The target was the ferric uptake regulation protein from Clostridia.

Target sequence: MQTRGQKLTKQRLAIIRVLNESELPLTAEEIFLRVKEGNENTSLATVYRNLKNLVSAGLVVKSGLLDDKVQYRLQSAPHSHNLVCLGCHKVIQLSQCPLDCLTETIGQKEGFTVTEHRMELYGYCTDCGKKTAES

Starting antibody Fv, numbered sequentially along each chain: VH: QVQLQQPGAELVKPGASVRLSCKASGYTFTRYWIYWVRQRPGQGLQSIGGINPKNGGTNFNERFKTKATLTVDKSSSIAYLQLNSLTSEDSAVYYCTRLKENKIFETYDYWGQGTLVTVSA VL: DIQMTQTTSSLSASLGDRVTISCRASQDIGDYVNWYQQKPDGTVKLLIYYAQLVRSGVSSRFSGSGSGTDYSLTIKNLEQEDIATYFCQQYYSYLLTFGGGTKLEIK

In silico complex, binder last:
């Protein structure tokens, strides 16, 4: 059983929604203005504090500068998770990370925030008639 | 303007195969997975599987692994669903849809209009 | 597989009404729920994501709520254009699954 994330506060959800619906990274001031347009009563100081927390949690990343101001975007989905058939050579790529719980556990134990990982597993698909397997 | 264009209908005979197309436009084709969703008459929506246009990697609902094959043509921005060994049980509307994903959200944010596949003797 | 259950398959209401469509998951899915609208012509669009976030361009008459296993979509001030079938969908697991749909009709 896999848990995707932590419960998000109303203020953080407002920021994440603004970032999700933007095609471009945004500065804190741009985020603030868009959150206010969505009828959330907030301040620029609150936006900065929540952005700091969201970056620390690995949900938001700093993504460059605009006029010497930091731009932010949502963290990308987990990267490649491939099953490779040794018979027909097809690649099955999982859209979600099967190791999310494990990487969170390892990160907590080692004092480390995991932001990316990659996984490839090799074997045989059902069609290729798997005879012996080391998974 | 993000668009996923699908032909409206396909009529096929039992035992044949059909290849359904989904032409994407208005965005960078290789940045988003394309998923396929089936809807039998009077039924709900059922995910078939998806393909990553960047590298051709796929993810299938287990019950469709032998029925369906997913491919892409990167140069023309077209995703394909091939259905094999058709029976009347495969008569349905088949949608393509784009998966928008990040660490928090996964949504089918744009949908094709669907292709009605009719399998009849 | 995580099963999503919409026990009401059909719902009739009057223009101007407030209606609520329910969806229950077979386990706690942590708000990883989206809602889709399928118009009678077959057109499908995303309305609500992450249980409660209304997609840009979607009428403010739509809202989402719920937690754990129980989620709902609310439509207030019902309009003729809201005639559609509404599907919930979970993305907590690798196999994304939809509810069976609730068809909304206007009396």

Every structure here, and every gain, loss or neutral effect, was computed rather than measured.

The first design swapped I to N at position H:104 (H: and L: mark the antibody's heavy and light chains; target residues have no prefix). This was predicted to weaken binding greatly. In CDR-H3, H:I104 had rested against I16 and L59, but with asparagine the complex could not be modelled reliably. A polar amide probably suited that hydrophobic patch poorly. The starting antibody remained the reference.

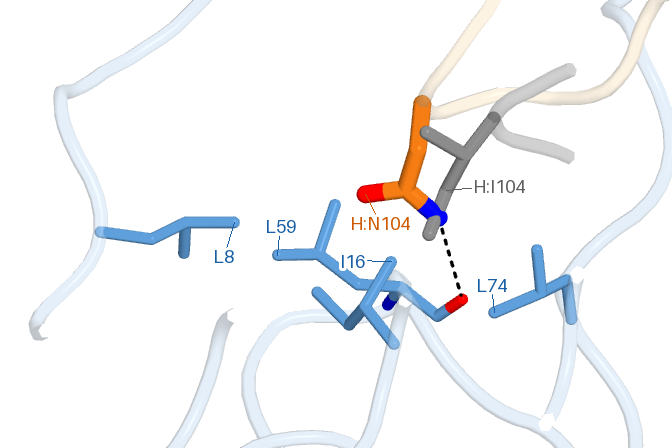
I to N at H:104 near I16 and L59, with the old side chain gray, the new one orange and target residues blue. Throughout, dashed lines are the polar contacts of just the one model drawn; the description keeps to bonds found in a majority of the models.

Next came E to Q at H:101, K to I at H:103 and Y to D at L:92, a combination predicted to be helpful. H:I103 kept the lysine's backbone hydrogen bond to Q75 and added a nonpolar contact with L59. In CDR-L3, L:D92 replaced a backbone hydrogen bond to R4 with a salt bridge, while H:Q101 left A77 and only grazed Q93. The antibody also shifted, losing CDR-H2 hydrogen bonds to Q93 and S95. Both the hydrophobic contact and the charge pair were plausible contributors, and all three swaps entered the reference.

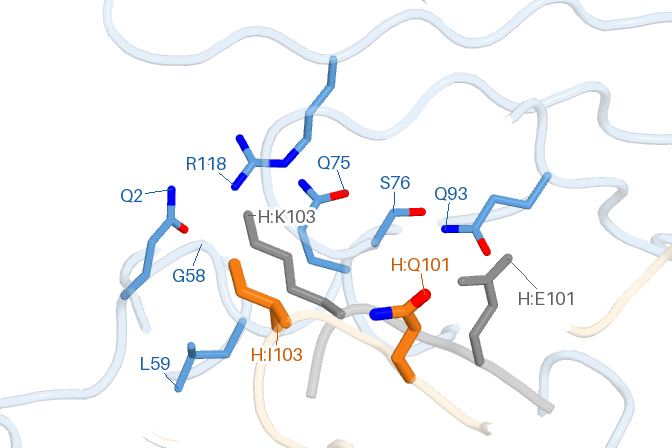
K to I at H:103 and E to Q at H:101, with L59, Q75 and Q93.

Swapping E to K at H:106 was predicted to strengthen binding. Neither side chain at this CDR-H3 position held a lasting contact with the target in the current pose, although L:Y32 now leaned on R4. The contacts did not explain why reversing the charge helped. H:K106 was carried forward.

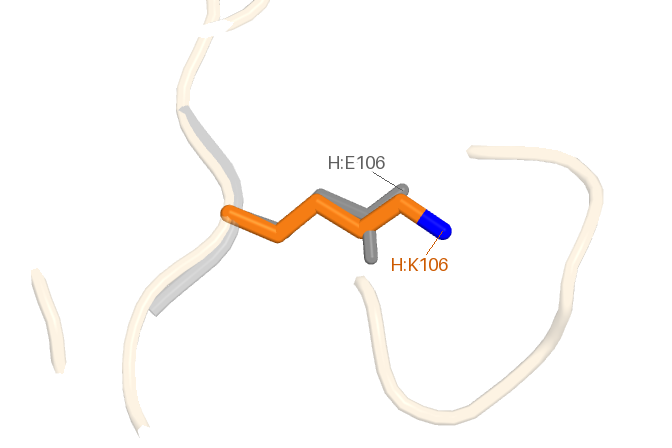
E to K at H:106, with the old binder laid onto the new pose and no target residue close enough to draw.

The following design combined I to Y at H:103, I to S at L:29 and Y to F at L:94, and was predicted to be very harmful. H:Y103 preserved the contacts with L59 and Q75, and L:F94 gained one with L94 of the target. In CDR-L1, however, L:S29 lost the isoleucine's faint touch on R4, and the L:D92 salt bridge disappeared along with hydrogen bonds from L:D28 to R4 and L:Y32 to T3. A loosened hold on the target's N-terminus may have been the cost. The reference stood.

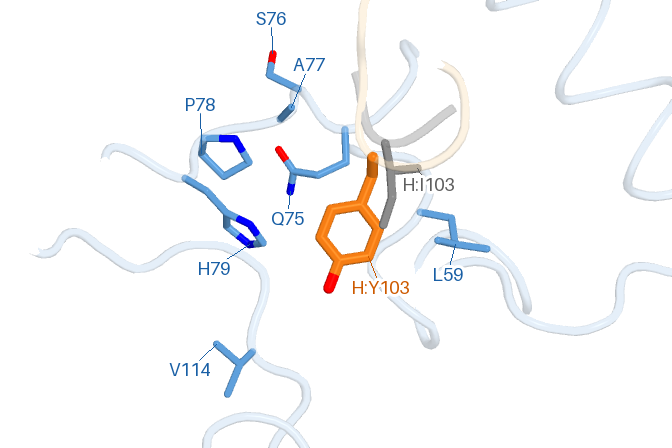
I to Y at H:103, with L59 and Q75 through H79.

With I to F at H:103, Y to G at L:32 and Y to S at L:94, binding was predicted to weaken sharply. H:F103 still met L59 and Q75, and L:94 was out of contact before and after. The visible loss was in CDR-L1, where L:Y32 had lain against M1 and R4 and hydrogen-bonded to T3 and the R4 backbone. Glycine supplied none of this, and the antibody moved. The missing ring was a likely culprit, though untested alone, and the swaps were dropped.

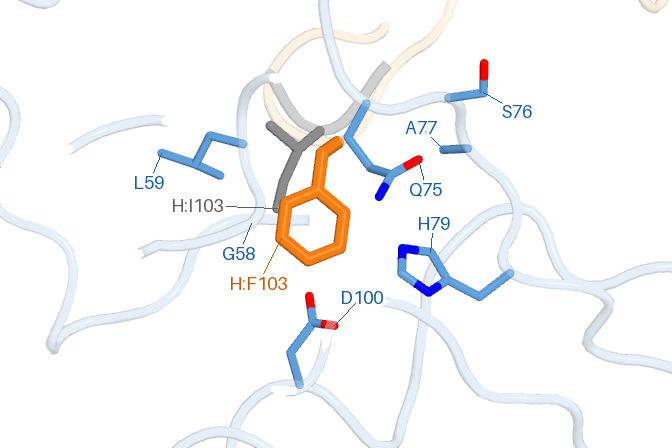
I to F at H:103, with L59, Q75, S76 and A77.

I to P at H:103, Y to E at L:50 and Y to W at L:94 together were predicted to be strongly harmful. Proline has no backbone NH to donate, and H:P103 lost both the hydrogen bond to Q75 and the L59 contact. In CDR-L2, L:E50 abandoned the hydrophobic L8 and L13 for a hydrogen bond to the R4 backbone, while L:W94 merely brushed Q93. The antibody settled differently, and a new salt bridge from H:R98 to E23 apparently could not compensate. Nothing was kept.

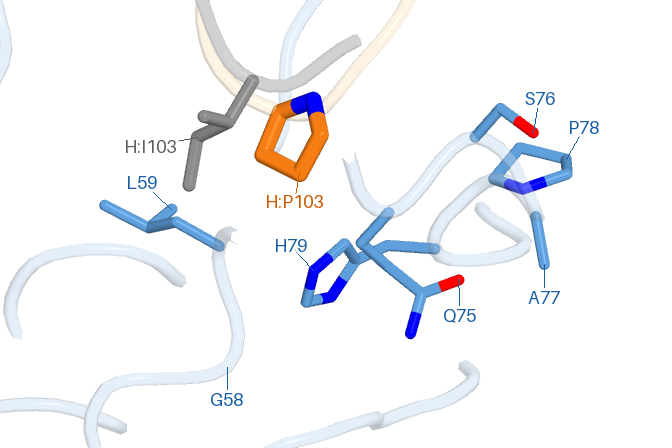
I to P at H:103, with L59, Q75 and P78.

Another design carried K to R at H:100, I to T at H:103 and Y to F at L:32. It was predicted to weaken binding considerably. H:R100 retained the hydrogen bond to the N20 backbone, adding one to S22 and a salt bridge with E23. H:T103 stayed bonded to Q75 but lost L59. Lacking the hydroxyl, L:F32 lay against Q2 and made none of the tyrosine's hydrogen bonds. These losses seemed to outweigh the arginine's gains, and the reference was unchanged.

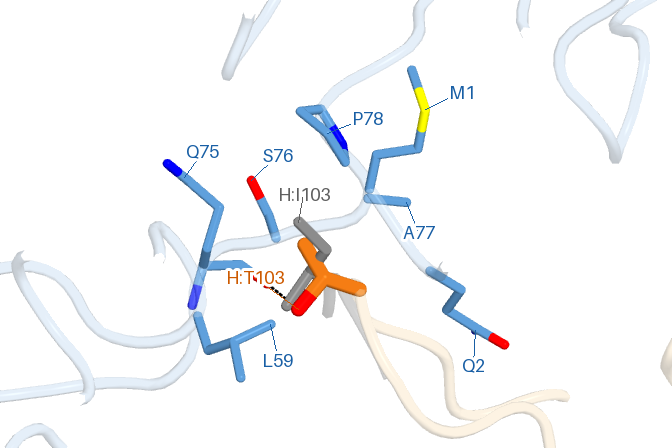
I to T at H:103, with L59, Q75, A77 and P78.

The swaps G to A at H:57, I to L at H:104 and Y to R at L:94 were jointly predicted to be helpful. H:A57 gave CDR-H2 a methyl group against V91, where glycine had made no contact. H:L104 kept I16 and L59, consistent with a need for hydrophobic character there, and L:R94 only skimmed S95. The gain came despite L:Y32 losing its bond to the R4 backbone and L:Y50 losing L8. No swap could be credited individually, and all three joined the reference.

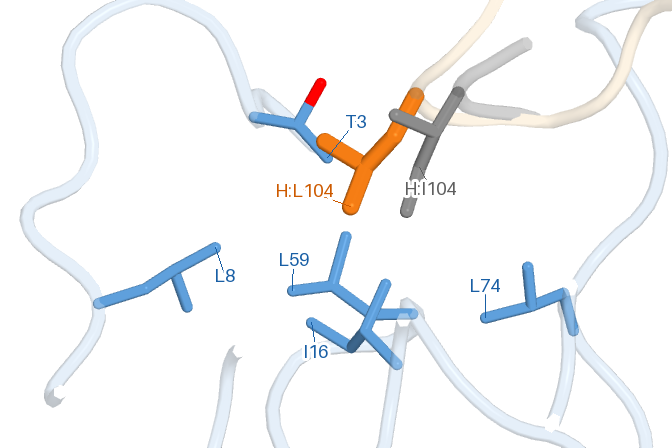
I to L at H:104, with I16, L59 and L74.

Binding was predicted to strengthen with F to L at H:105, T to Y at H:107 and G to A at L:30. The smaller H:L105 kept N20 but gave up I16 and L74, and H:L104 slipped off L59. In exchange, H:Y107 reached N20 with a hydrogen bond that threonine had not made, and L:A30 turned a glancing contact with R4 into a firm one. L:Y49 also settled against E21, and L:Y50 regained L8. A better fit along the helix bearing N20 may have contributed. This became the reference.

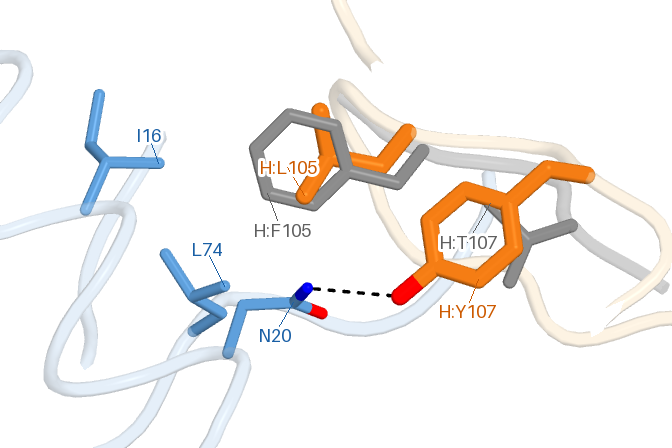
F to L at H:105 and T to Y at H:107, with I16, N20 and L74.

Changing K to H at H:100, D to E at L:31 and S to N at L:56 was predicted to be harmless, with no clear gain. H:H100 still hydrogen-bonded to N20. The longer L:E31 lost the aspartate's salt bridge with K7, whereas L:N56 kept its backbone bond to E21, rested against that residue and added a hydrogen bond to R17. Gains and losses may have cancelled, and the reference was retained.

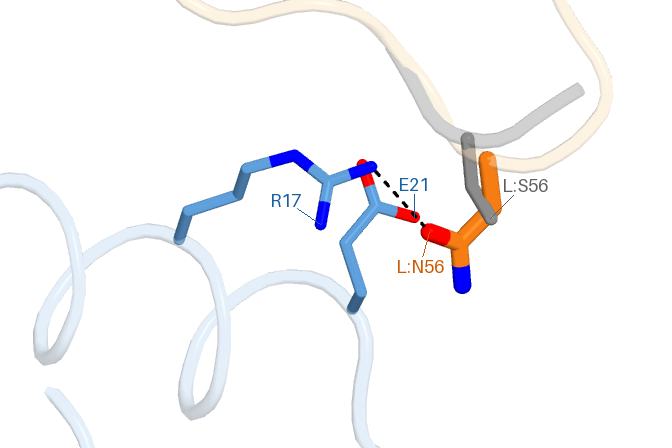
S to N at L:56, with R17 and E21.

For A to S at H:57, I to T at H:103 and L to Y at L:53, the prediction was much weaker binding. H:S57 lost the alanine's contact, by then with Q93. H:T103 held L59 and Q75 but lost the isoleucine's contact with P78 and its backbone bond to S76. L:Y53 still lay on L13 and R17, yet nearby L:Y49 no longer pressed against N20 and E21, nor L:Y50 against L8. The larger ring may have disturbed its neighbours, though the other swaps could share the blame. All were discarded.

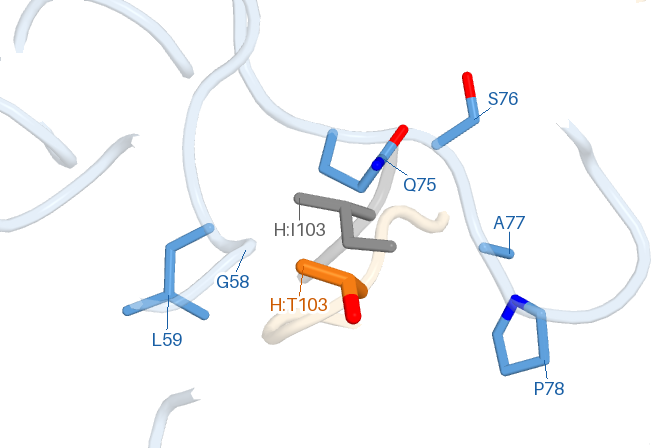
I to T at H:103, with L59, Q75, S76 and P78.

A design with N to F at H:52, K to H at H:100 and R to K at L:55 was predicted to leave binding about the same. H:52 stayed clear of the target, and H:H100 again bonded to N20. L:K55 formed a salt bridge with E21, which the arginine had only grazed. The new pair brought no net benefit, perhaps because exposed charges are already well solvated, so the reference stayed.

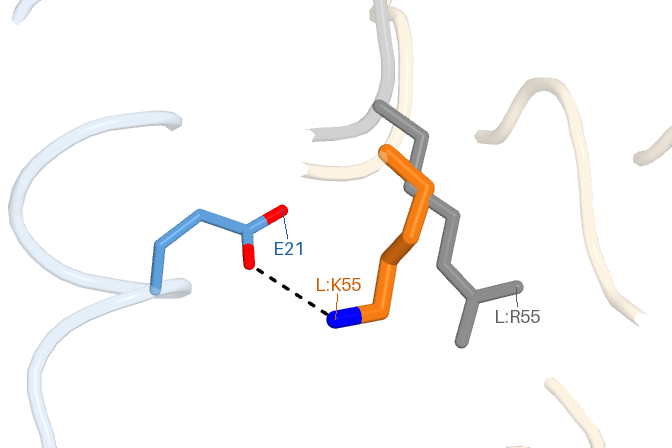
R to K at L:55, with E21.

I to T at H:103, V to A at L:33 and D to Y at L:92 were together predicted to be harmful. H:T103 kept Q75 but lost L59, S76 and P78, while L:33 had no contact in either form. Restoring L:Y92 removed the salt bridge with R4, and hydrogen bonds from L:D28 to R4 and H:N102 to N20 went too. The result was consistent with H:I103 and L:D92 both being useful, without separating them, and both stayed in the reference.

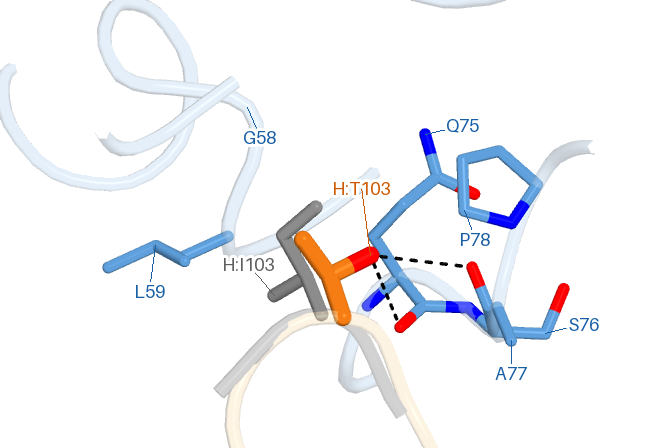
I to T at H:103, with G58, L59 and Q75 through P78.

On its own, Y to E at L:49 was predicted to weaken binding. This framework tyrosine had lain against N20 and E21 and hydrogen-bonded to both. Glutamate kept the bond to N20 but placed a negative charge beside E21, and L:V54 lost its backbone bond to R17. Repulsion and the loss of the ring probably outweighed new contacts with K7. The tyrosine was kept.

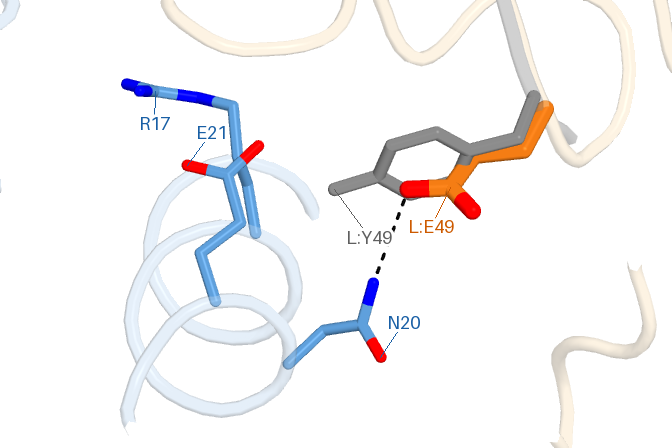
Y to E at L:49, with R17, N20 and E21.

Swapping A to R at H:57, D to E at L:31 and Y to M at L:50 was predicted to be harmful. H:R57 lost Q93, L:E31 again missed K7, and L:M50 reached L13 but not L8. Since L:E31 had appeared in a neutral design, suspicion fell more on the other two swaps, though neither was isolated. The reference held.

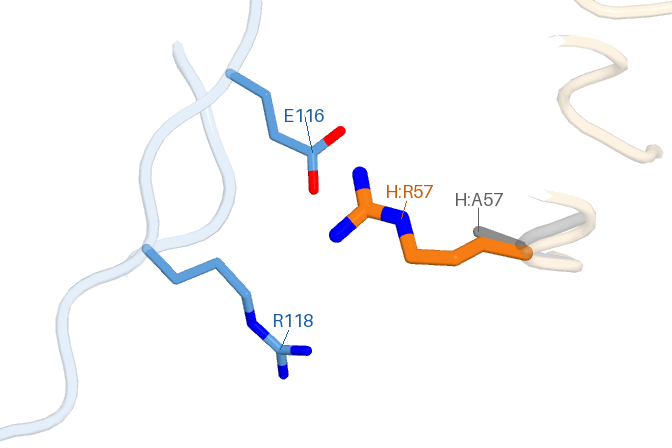
A to R at H:57, with the old binder laid onto the new pose, near E116 and R118.

The best design overall was therefore the one that introduced H:L105, H:Y107 and L:A30. It also carried H:A57, H:Q101, H:I103, H:L104, H:K106, L:D92 and L:R94. Its interface was modelled with confidence, and it was predicted to bind far more strongly than the starting antibody.

Its sequence: VH: QVQLQQPGAELVKPGASVRLSCKASGYTFTRYWIYWVRQRPGQGLQSIGGINPKNGATNFNERFKTKATLTVDKSSSIAYLQLNSLTSEDSAVYYCTRLKQNILLKYYDYWGQGTLVTVSA VL: DIQMTQTTSSLSASLGDRVTISCRASQDIADYVNWYQQKPDGTVKLLIYYAQLVRSGVSSRFSGSGSGTDYSLTIKNLEQEDIATYFCQQYDSRLLTFGGGTKLEIK

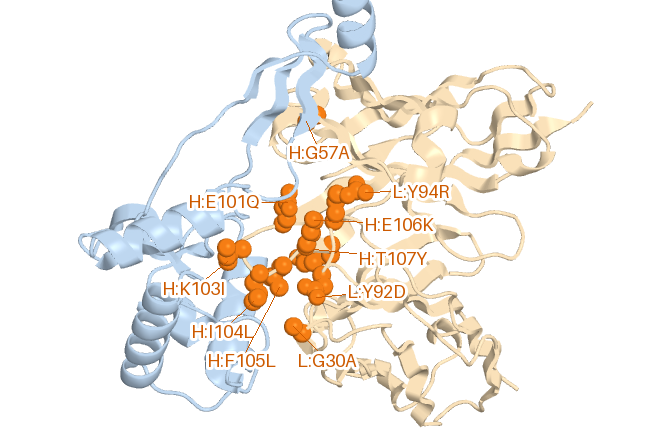
The final complex, with the target pale blue, the binder pale orange and side chains that differ from the start as orange spheres.

The predictions favored a binder that held the helix from L13 to E21 and the loops beside it. In CDR-H3, that meant isoleucine at H:103, contacting L59 and P78 with its backbone bonded to Q75 and S76, and an aliphatic residue at H:104 against I16. N20 drew hydrogen bonds from H:K100, H:N102, H:Y107 and L:Y49, with H:L105 alongside, while L:Y50 and L:L53 covered L13. The basic N-terminal loop was matched by aspartates, L:D92 at R4 and L:D31 at K7, though the latter appeared dispensable. Alanine fitted at H:57 and L:30, and lysine beat glutamate at H:106 for reasons the contacts did not reveal.

The clearest things to avoid, each tested alone, were a polar amide at H:104 and an acid at L:49 facing E21. Replacing H:I103, L:Y32 or L:Y50 was also disfavored, but only ever in combination with other swaps. Extra salt bridges to E21 or E23 brought no predicted gain in the designs that made them.